Researcher: The target is a bacterial fluoroacetyl-CoA-specific thioesterase-like domain-containing protein, and the binder is a 91-residue minibinder.

Target sequence: MAKDIPIGARGEAEETVEFKHTLTSHHPELPPVYSTPEMIRLMETAAFHALQPYCEGDEITVGTSINIEHRAASRIGTRVKAEAALESFDGRFYTLRVTARDEKQEIGRGTVGRAVVSIGKFVERMKGGSGSAAREIPRPARENAGLRDDAPPGK

Starting design: QDDDFDSLRIQVSRPGELGSAEEAEAAFREAFAENPDLDADVEFENEDGRTILTMELNGLEGYPDYDELFDLILDKMAIVFDPAIERLRRR

Modelled complex:
Amino acid sequence: MAKDIPIGARGEAEETVEFKHTLTSHHPELPPVYSTPEMIRLMETAAFHALQPYCEGDEITVGTSINIEHRAASRIGTRVKAEAALESFDGRFYTLRVTARDEKQEIGRGTVGRAVVSIGKFVERMKGGSGSAAREIPRPARENAGLRDDAPPGK
Amino acid sequence: QDDDFDSLRIQVSRPGELGSAEEAEAAFREAFAENPDLDADVEFENEDGRTILTMELNGLEGYPDYDELFDLILDKMAIVFDPAIERLRRR
């Protein structure tokens, strides 16, 4: 079981907006701006970083809810930074306050929920519930793939 | 803590109102019909000059990779959500 995680435990993640992070990468007719899902992924990474140091053994955190506003566009080349801070724990879910900022302003904010799971139990559950293909350990962002280069197929 | 983690609730808001939230919902549901194994409940609403998308994804038992899920969400948002917001903002 994860150690008691202190209220205010913090994590960060940042990236520079590249073409692959933009709406245009999926639809060439849309503007080349940082997509909402990529901002959410960065926020989830920050939240993962906030909690993971307190996990023990084969524990990892997984996302359970996302409540955010994305209110400003960011262009290719813009550096975006997400920050997460643990706000509460109700005995089942950790709630983290998250923000994302570019160089000019806060571009998004809200909360994300996360839960601690055992990797071993999570893998066993996926085998029992899924039809095929071994499932990989869930992760909030590919920047952490250094532990596992063979992240689950994105298909 | 043996409760399931087979659902994910997402609520996202962005500036700009849709001309018809009902048409946006229908288009979004149609886009998800191409993925019949994914049980998605979606709702769009206009509120105070903003569009709010609420989505609950169920039956995620064994869904292993948020990157795959977010790629799917990106495709559907680009088809329905983001183009509608962009149209309203191109003023």

How does the binder sit?

Modeller: All structures and binding effects here are model predictions, with no assay behind them. The binder's first strand pairs with a target strand, Arg9, Gln11 and Ser13 making backbone hydrogen bonds along target Ile66, Ile68 and His70. Its second helix lays Tyr66 against target Val62, Phe70 against target Glu44 and Ile66, and Leu74 against target Pro37, while Asp71 forms a salt bridge with target Arg41. Its N-terminal loop reaches target Arg92.

Researcher: What do Gln1Glu, Val12Thr, Ser13Ala and Asp67Val do to the binder?

Modeller: The rank is essentially unchanged, so the starting design remains the parent sequence, the best so far. Thr12 still meets target Ile68, and Ala13 keeps the strand pairing, which uses its backbone. Glu1 and Val67 offer little contact. The binder moves, gaining salt bridges to target Arg41 and Glu29 but losing the one to target Arg92.

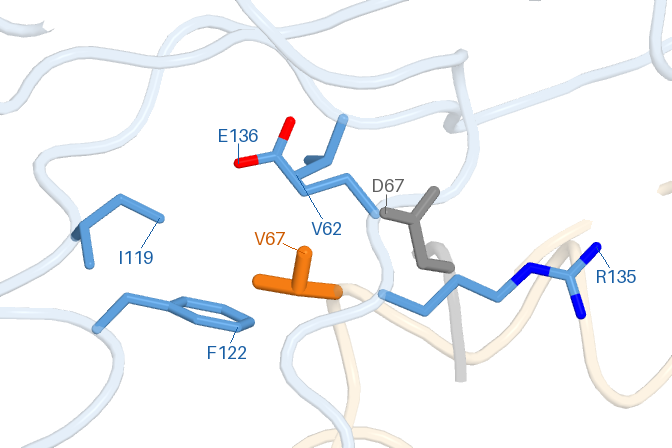
Asp67Val near target Val62 and Phe122, with the old binder overlaid on the new pose, the old side chain gray, the new orange and target residues blue. Dashes in these pictures mark polar contacts in a single prediction; the description keeps to bonds found in a majority of the models.

Researcher: And Gln11Asn with Asp67Asn?

Modeller: Predicted affinity increases, and this becomes the parent sequence. Asn11 keeps glutamine's contacts, and the binder's Asn67 only grazes the target, so neither obviously explains it. The gain may come from a resettled helix, whose Leu74 now reaches target Ile40 while Asp82 hydrogen-bonds to target Thr36.

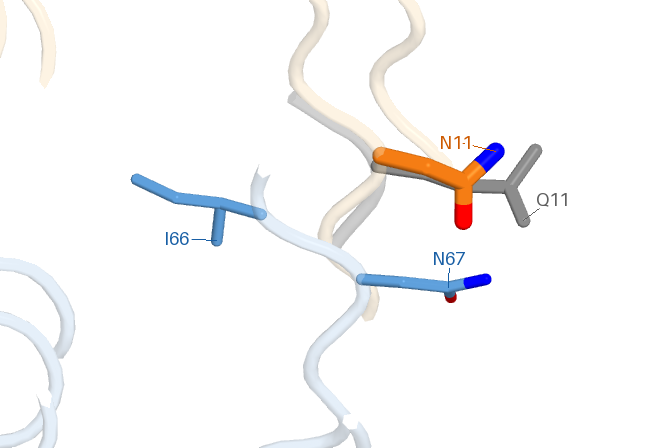
Gln11Asn beside target Ile66 and Asn67.

Researcher: What about Phe5Leu and Glu68Leu?

Modeller: The design ranks higher, and both carry forward. Phe5 rested on target Val62 and Thr64, whereas the smaller leucine makes only glancing contacts. Binder position 68 stays off the interface. Gln1 and Asp4 now engage target Arg92, so a rearranged N-terminal loop may outweigh the loss of Asp71's salt bridge.

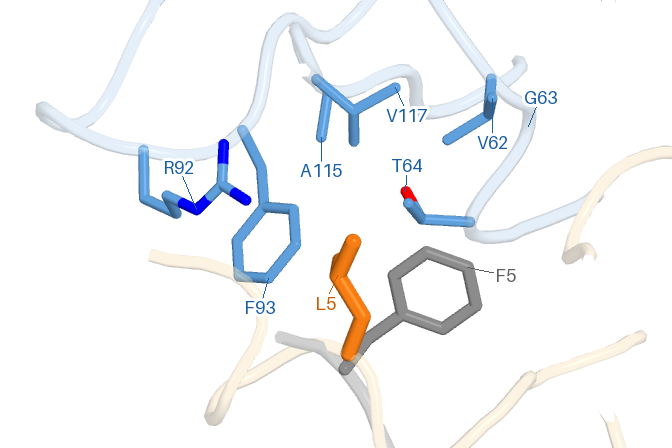
Phe5Leu near target Val62, Thr64, Arg92 and Phe93.

Researcher: How do Leu5Asp, Arg9Leu, Pro15Asp and Asn67Ser fare?

Modeller: They give a poorer predicted binder and are dropped. Asp5 gains a salt bridge to target Arg92, but Gln1 and Asp4 let go of that arginine. Leu9 keeps its backbone pairing. Position 15 loosens against target Arg71, as does position 67 against target Val62. These small losses may add up.

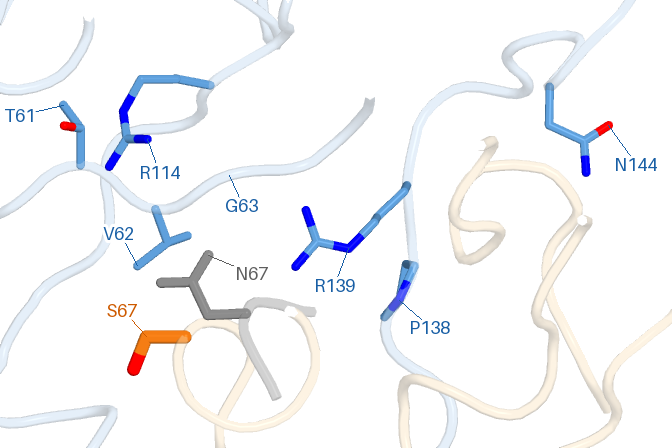
Asn67Ser near target Thr61, Val62 and Gly63.

Researcher: Take Arg14Asn, Glu34Gln, Leu68Ile and Asp71Val.

Modeller: Predicted affinity decreases sharply, so the parent sequence stays. Binder positions 34 and 68 make no lasting contact, and 14 was already marginal. Val71 loses aspartate's backbone hydrogen bond with target Arg41, and the displaced binder gives up packing against target Ile40, His26 and Leu30. Removing an acid near that arginine is a plausible cause, though not isolated.

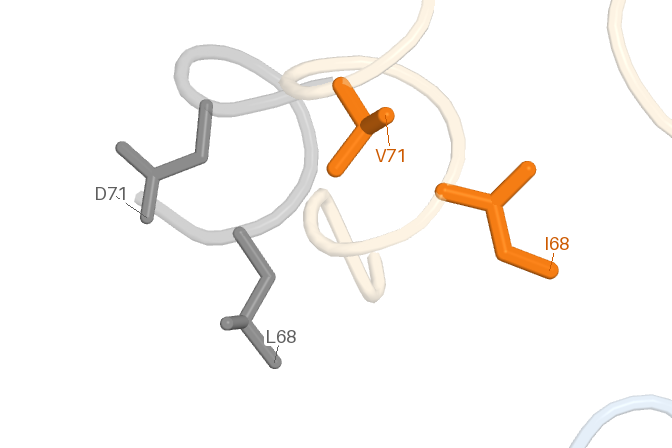
Asp71Val and Leu68Ile, with the old binder overlaid on the new pose and no target residue near enough to draw.

Researcher: What happens with Leu8Phe, Arg14Lys, Ile79Gln and Arg90Met?

Modeller: This is a better predicted binder and the new parent sequence. Leu8 met only target Thr64, while phenylalanine's broad ring covers target Gly63 through Ile66. Next door, Arg9 adds backbone pairing with target Thr64, and Asp71 regains its salt bridge. Lys14, Gln79 and Met90 make little or no contact, so the ring is the likeliest contributor.

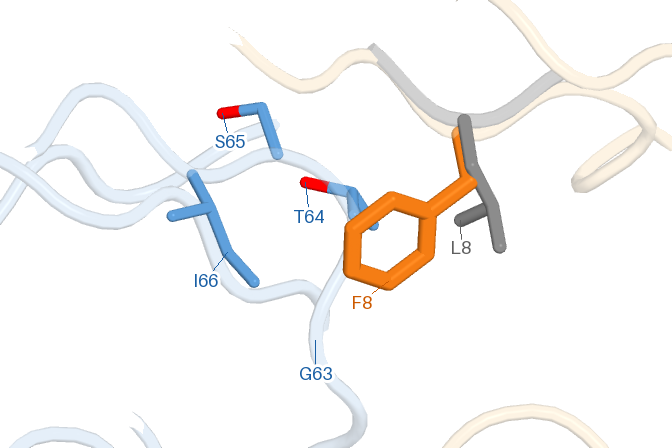
Leu8Phe against target Gly63, Thr64, Ser65 and Ile66.

Researcher: And Arg9Leu, Asp65Glu, Asp75Pro and Phe81Trp?

Modeller: The design ranks about level, and the parent sequence is retained. Leu9 preserves the backbone bonds, while positions 65 and 75 had little contact to lose. Trp81 leaves target Thr36, and the polar links from Asp71 and Asp82 disappear. New packing against target Ile66 and Ile60 may compensate.

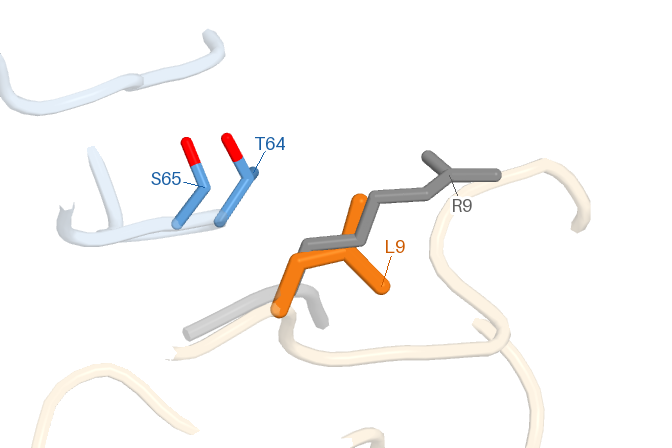
Arg9Leu alongside target Thr64 and Ser65.

Researcher: What follows from Asp2His, Tyr66Arg and Glu86Lys?

Modeller: The variant ranks lower and is set aside. His2 loses the salt bridge to target Arg92. Arg66 still hydrogen-bonds to target Gly63's backbone but lacks tyrosine's contact with target Phe122, which may favor an aromatic partner. Lys86 keeps target Leu30 and loses target Leu23. Any of these could contribute.

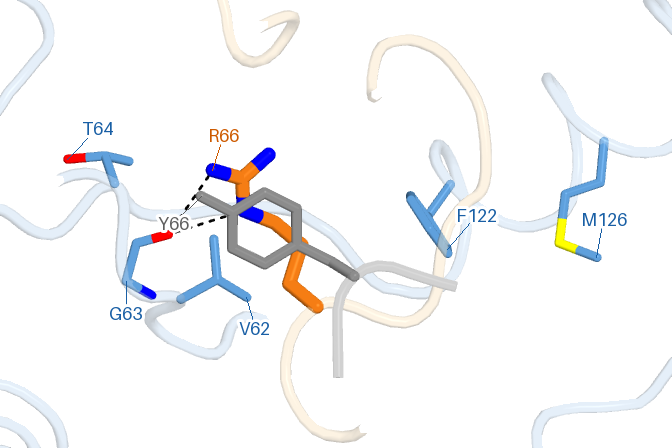
Tyr66Arg near target Val62, Gly63 and Phe122.

Researcher: How about Asp3Ile with Ser13Pro?

Modeller: It is a far poorer predicted binder, and neither mutation stays. No reliable placement emerges, so there are no new contacts to read. Asp3 had a salt bridge to target Arg125, and Ser13 paired with target Ile68 and His70. Proline lacks a backbone NH, so it probably disrupts the pairing that alanine preserved.

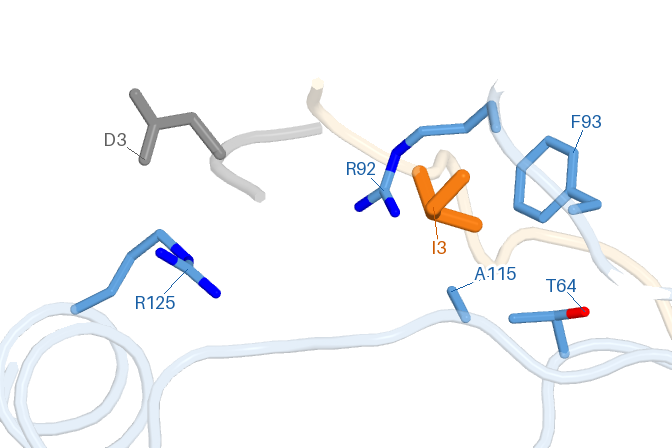
Asp3Ile near target Arg92 and Arg125, with the variant overlaid on the earlier design's pose.

Researcher: What do Lys14Gln, Pro64Lys, Tyr66Ala and Phe70Met do?

Modeller: Predicted affinity decreases, leaving the parent sequence in place. Gln14 gains a hydrogen bond to target Thr36, and Met70 keeps target Glu44 while adding target Ile66. However, Ala66 loses target Gly63 and Phe122. Lys64 reaches that phenylalanine but puts positive charge near target Arg125. The missing ring and charge repulsion are both plausible costs.

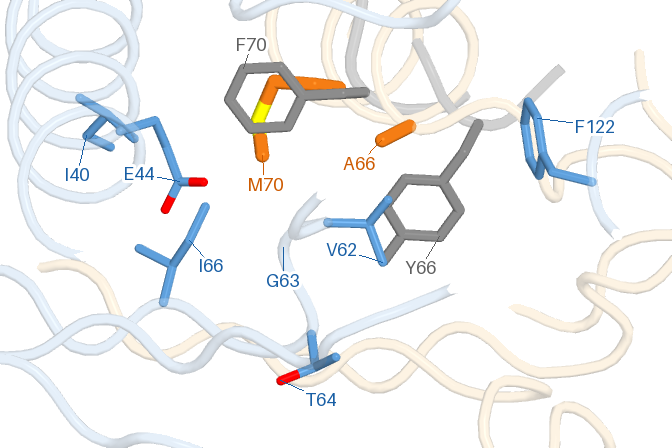
Tyr66Ala and Phe70Met among target Glu44, Val62, Ile66 and Phe122.

Researcher: And Asp2Gly, Phe8Tyr, Asp71Leu and Glu86Met?

Modeller: These rank much lower and are discarded. Gly2 and Leu71 forfeit the salt bridges to target Arg92 and Arg41, respectively. Tyr8 loses target Ser65 and Ile66, perhaps because its hydroxyl fits poorly, and Met86 trades target Leu23 for Pro31. As with valine, a hydrophobic residue at binder position 71 accompanies a steep fall.

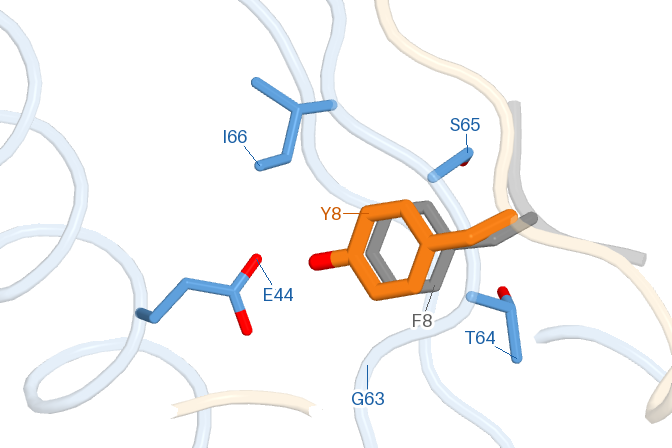
Phe8Tyr near target Glu44 and Gly63 through Ile66.

Researcher: What comes of Asp2Ser, Ile10Val and Asp71Glu?

Modeller: The result ranks higher and becomes the parent sequence. Ser2 trades its salt bridge for a backbone hydrogen bond with target Arg92, so that acid seems dispensable. Val10 brushes target Ile66, as isoleucine did. Glu71 keeps the bridge to target Arg41, and its extra length may help neighboring Phe70 settle against target Ile40 and Arg41.

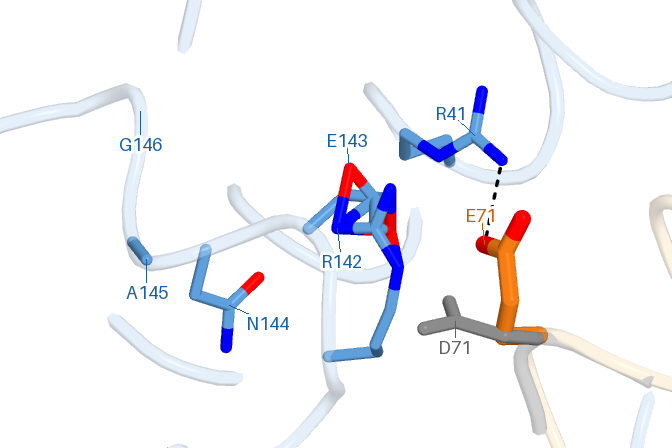
Asp71Glu near target Arg41 and Asn144.

Researcher: Consider Val12Phe with Phe81His.

Modeller: Predicted affinity decreases greatly, and both are dropped. Val12 sat against target Ile40, but Phe12 lies against target Thr36 and Ile68. His81 loses target Thr36, and the binder's Met77 and Ala78 lose their packing too. The bulkier residue at 12 may pry the helix away, especially as losing position 81's contact was tolerated with tryptophan.

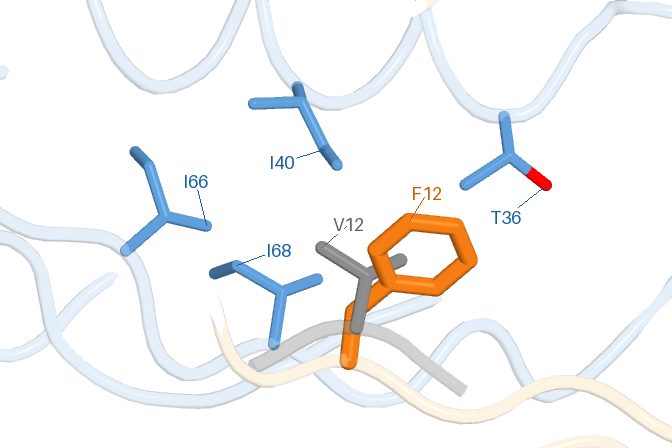
Val12Phe among target Thr36, Ile40, Ile66 and Ile68.

Researcher: What about Val12Thr, Tyr66Asn, Gln79Asp and Met90Tyr?

Modeller: This design ranks far lower, so the parent sequence holds. Thr12 only skims target Ile40. Asn66 keeps the hydrogen bond to target Gly63 but loses target Phe122, while positions 79 and 90 remain peripheral. Threonine was tolerated in an earlier step, which casts more suspicion on losing tyrosine, though the surrounding sequence has changed.

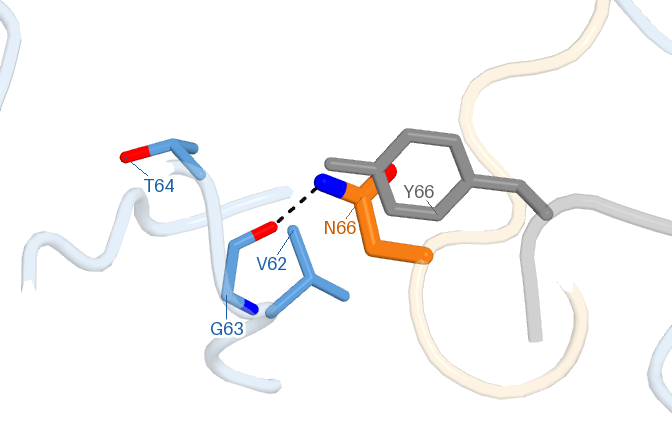
Tyr66Asn beside target Val62, Gly63 and Thr64, with the old binder overlaid on the new pose.

Researcher: And Gln1Asn, Phe28Met, Asp37Glu and Leu38Ile?

Modeller: Predicted affinity increases, and all are kept. Gln1 only grazed target Gly91, whereas Asn1 makes a backbone hydrogen bond with target Arg92. The other mutations lie off the interface. The binder's Leu60 and Tyr63 gain backbone hydrogen bonds with target Arg125, and its Asn67 meets target Phe122, so the benefit may be partly indirect.

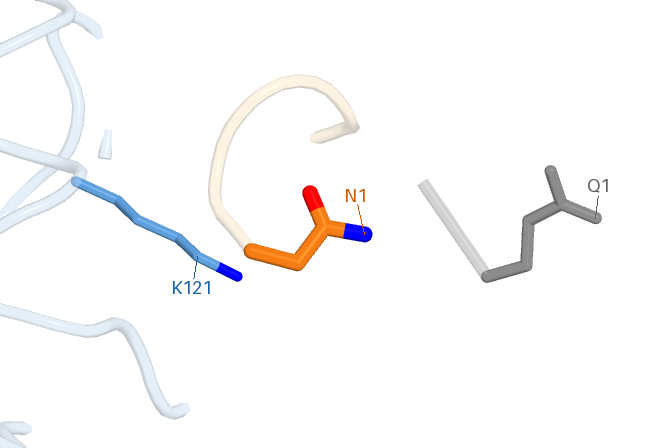
Gln1Asn near target Lys121, with the old binder overlaid on the new pose.

Researcher: Which design is best overall?

Modeller: That last one, which ranks far higher than the start and has a confidently predicted interface.

Final design: NSDDLDSFRVNVSKPGELGSAEEAEAAMREAFAENPEIDADVEFENEDGRTILTMELNGLEGYPDYNLLFELILDKMAQVFDPAIERLRMR

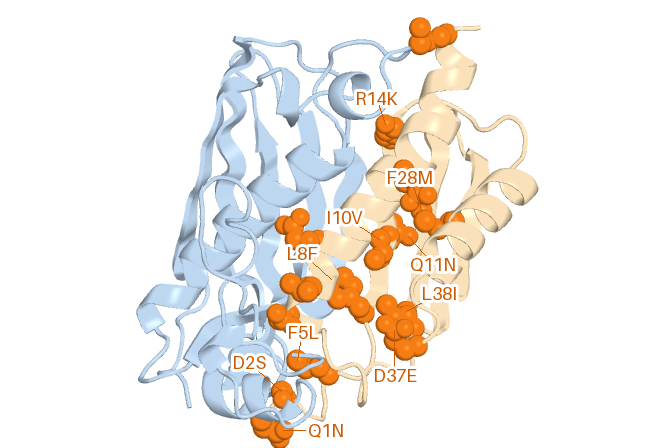
The final complex, with the target pale blue, the binder pale orange and side chains that differ from the start as orange spheres.

Researcher: So what does this target want from a binder?

Modeller: The predictions favor a paired strand with a helix seated beside it, although no step isolates a single mutation. Binder positions 9, 11 and 13 supply backbone bonds along target Ile66 to His70, and tolerate some side-chain variety. Phenylalanine at 8 covers that target strand, and compact valine at 12 fits target Ile40.

On the binder's helix, the predictions favor tyrosine at 66 for target Val62, Gly63 and Phe122, hydrophobic residues at 70, 74 and 77 around target Ile40, and an acid at 71 for target Arg41, with glutamate in the best design. Asp82 supplies a hydrogen bond to target Thr36, and the binder's loops offer polar partners to target Arg92 and Arg125.

They argue against proline in the paired strand, bulk at 12, a non-aromatic residue at 66, a hydrophobic one at 71 and positive charge beside target Arg125.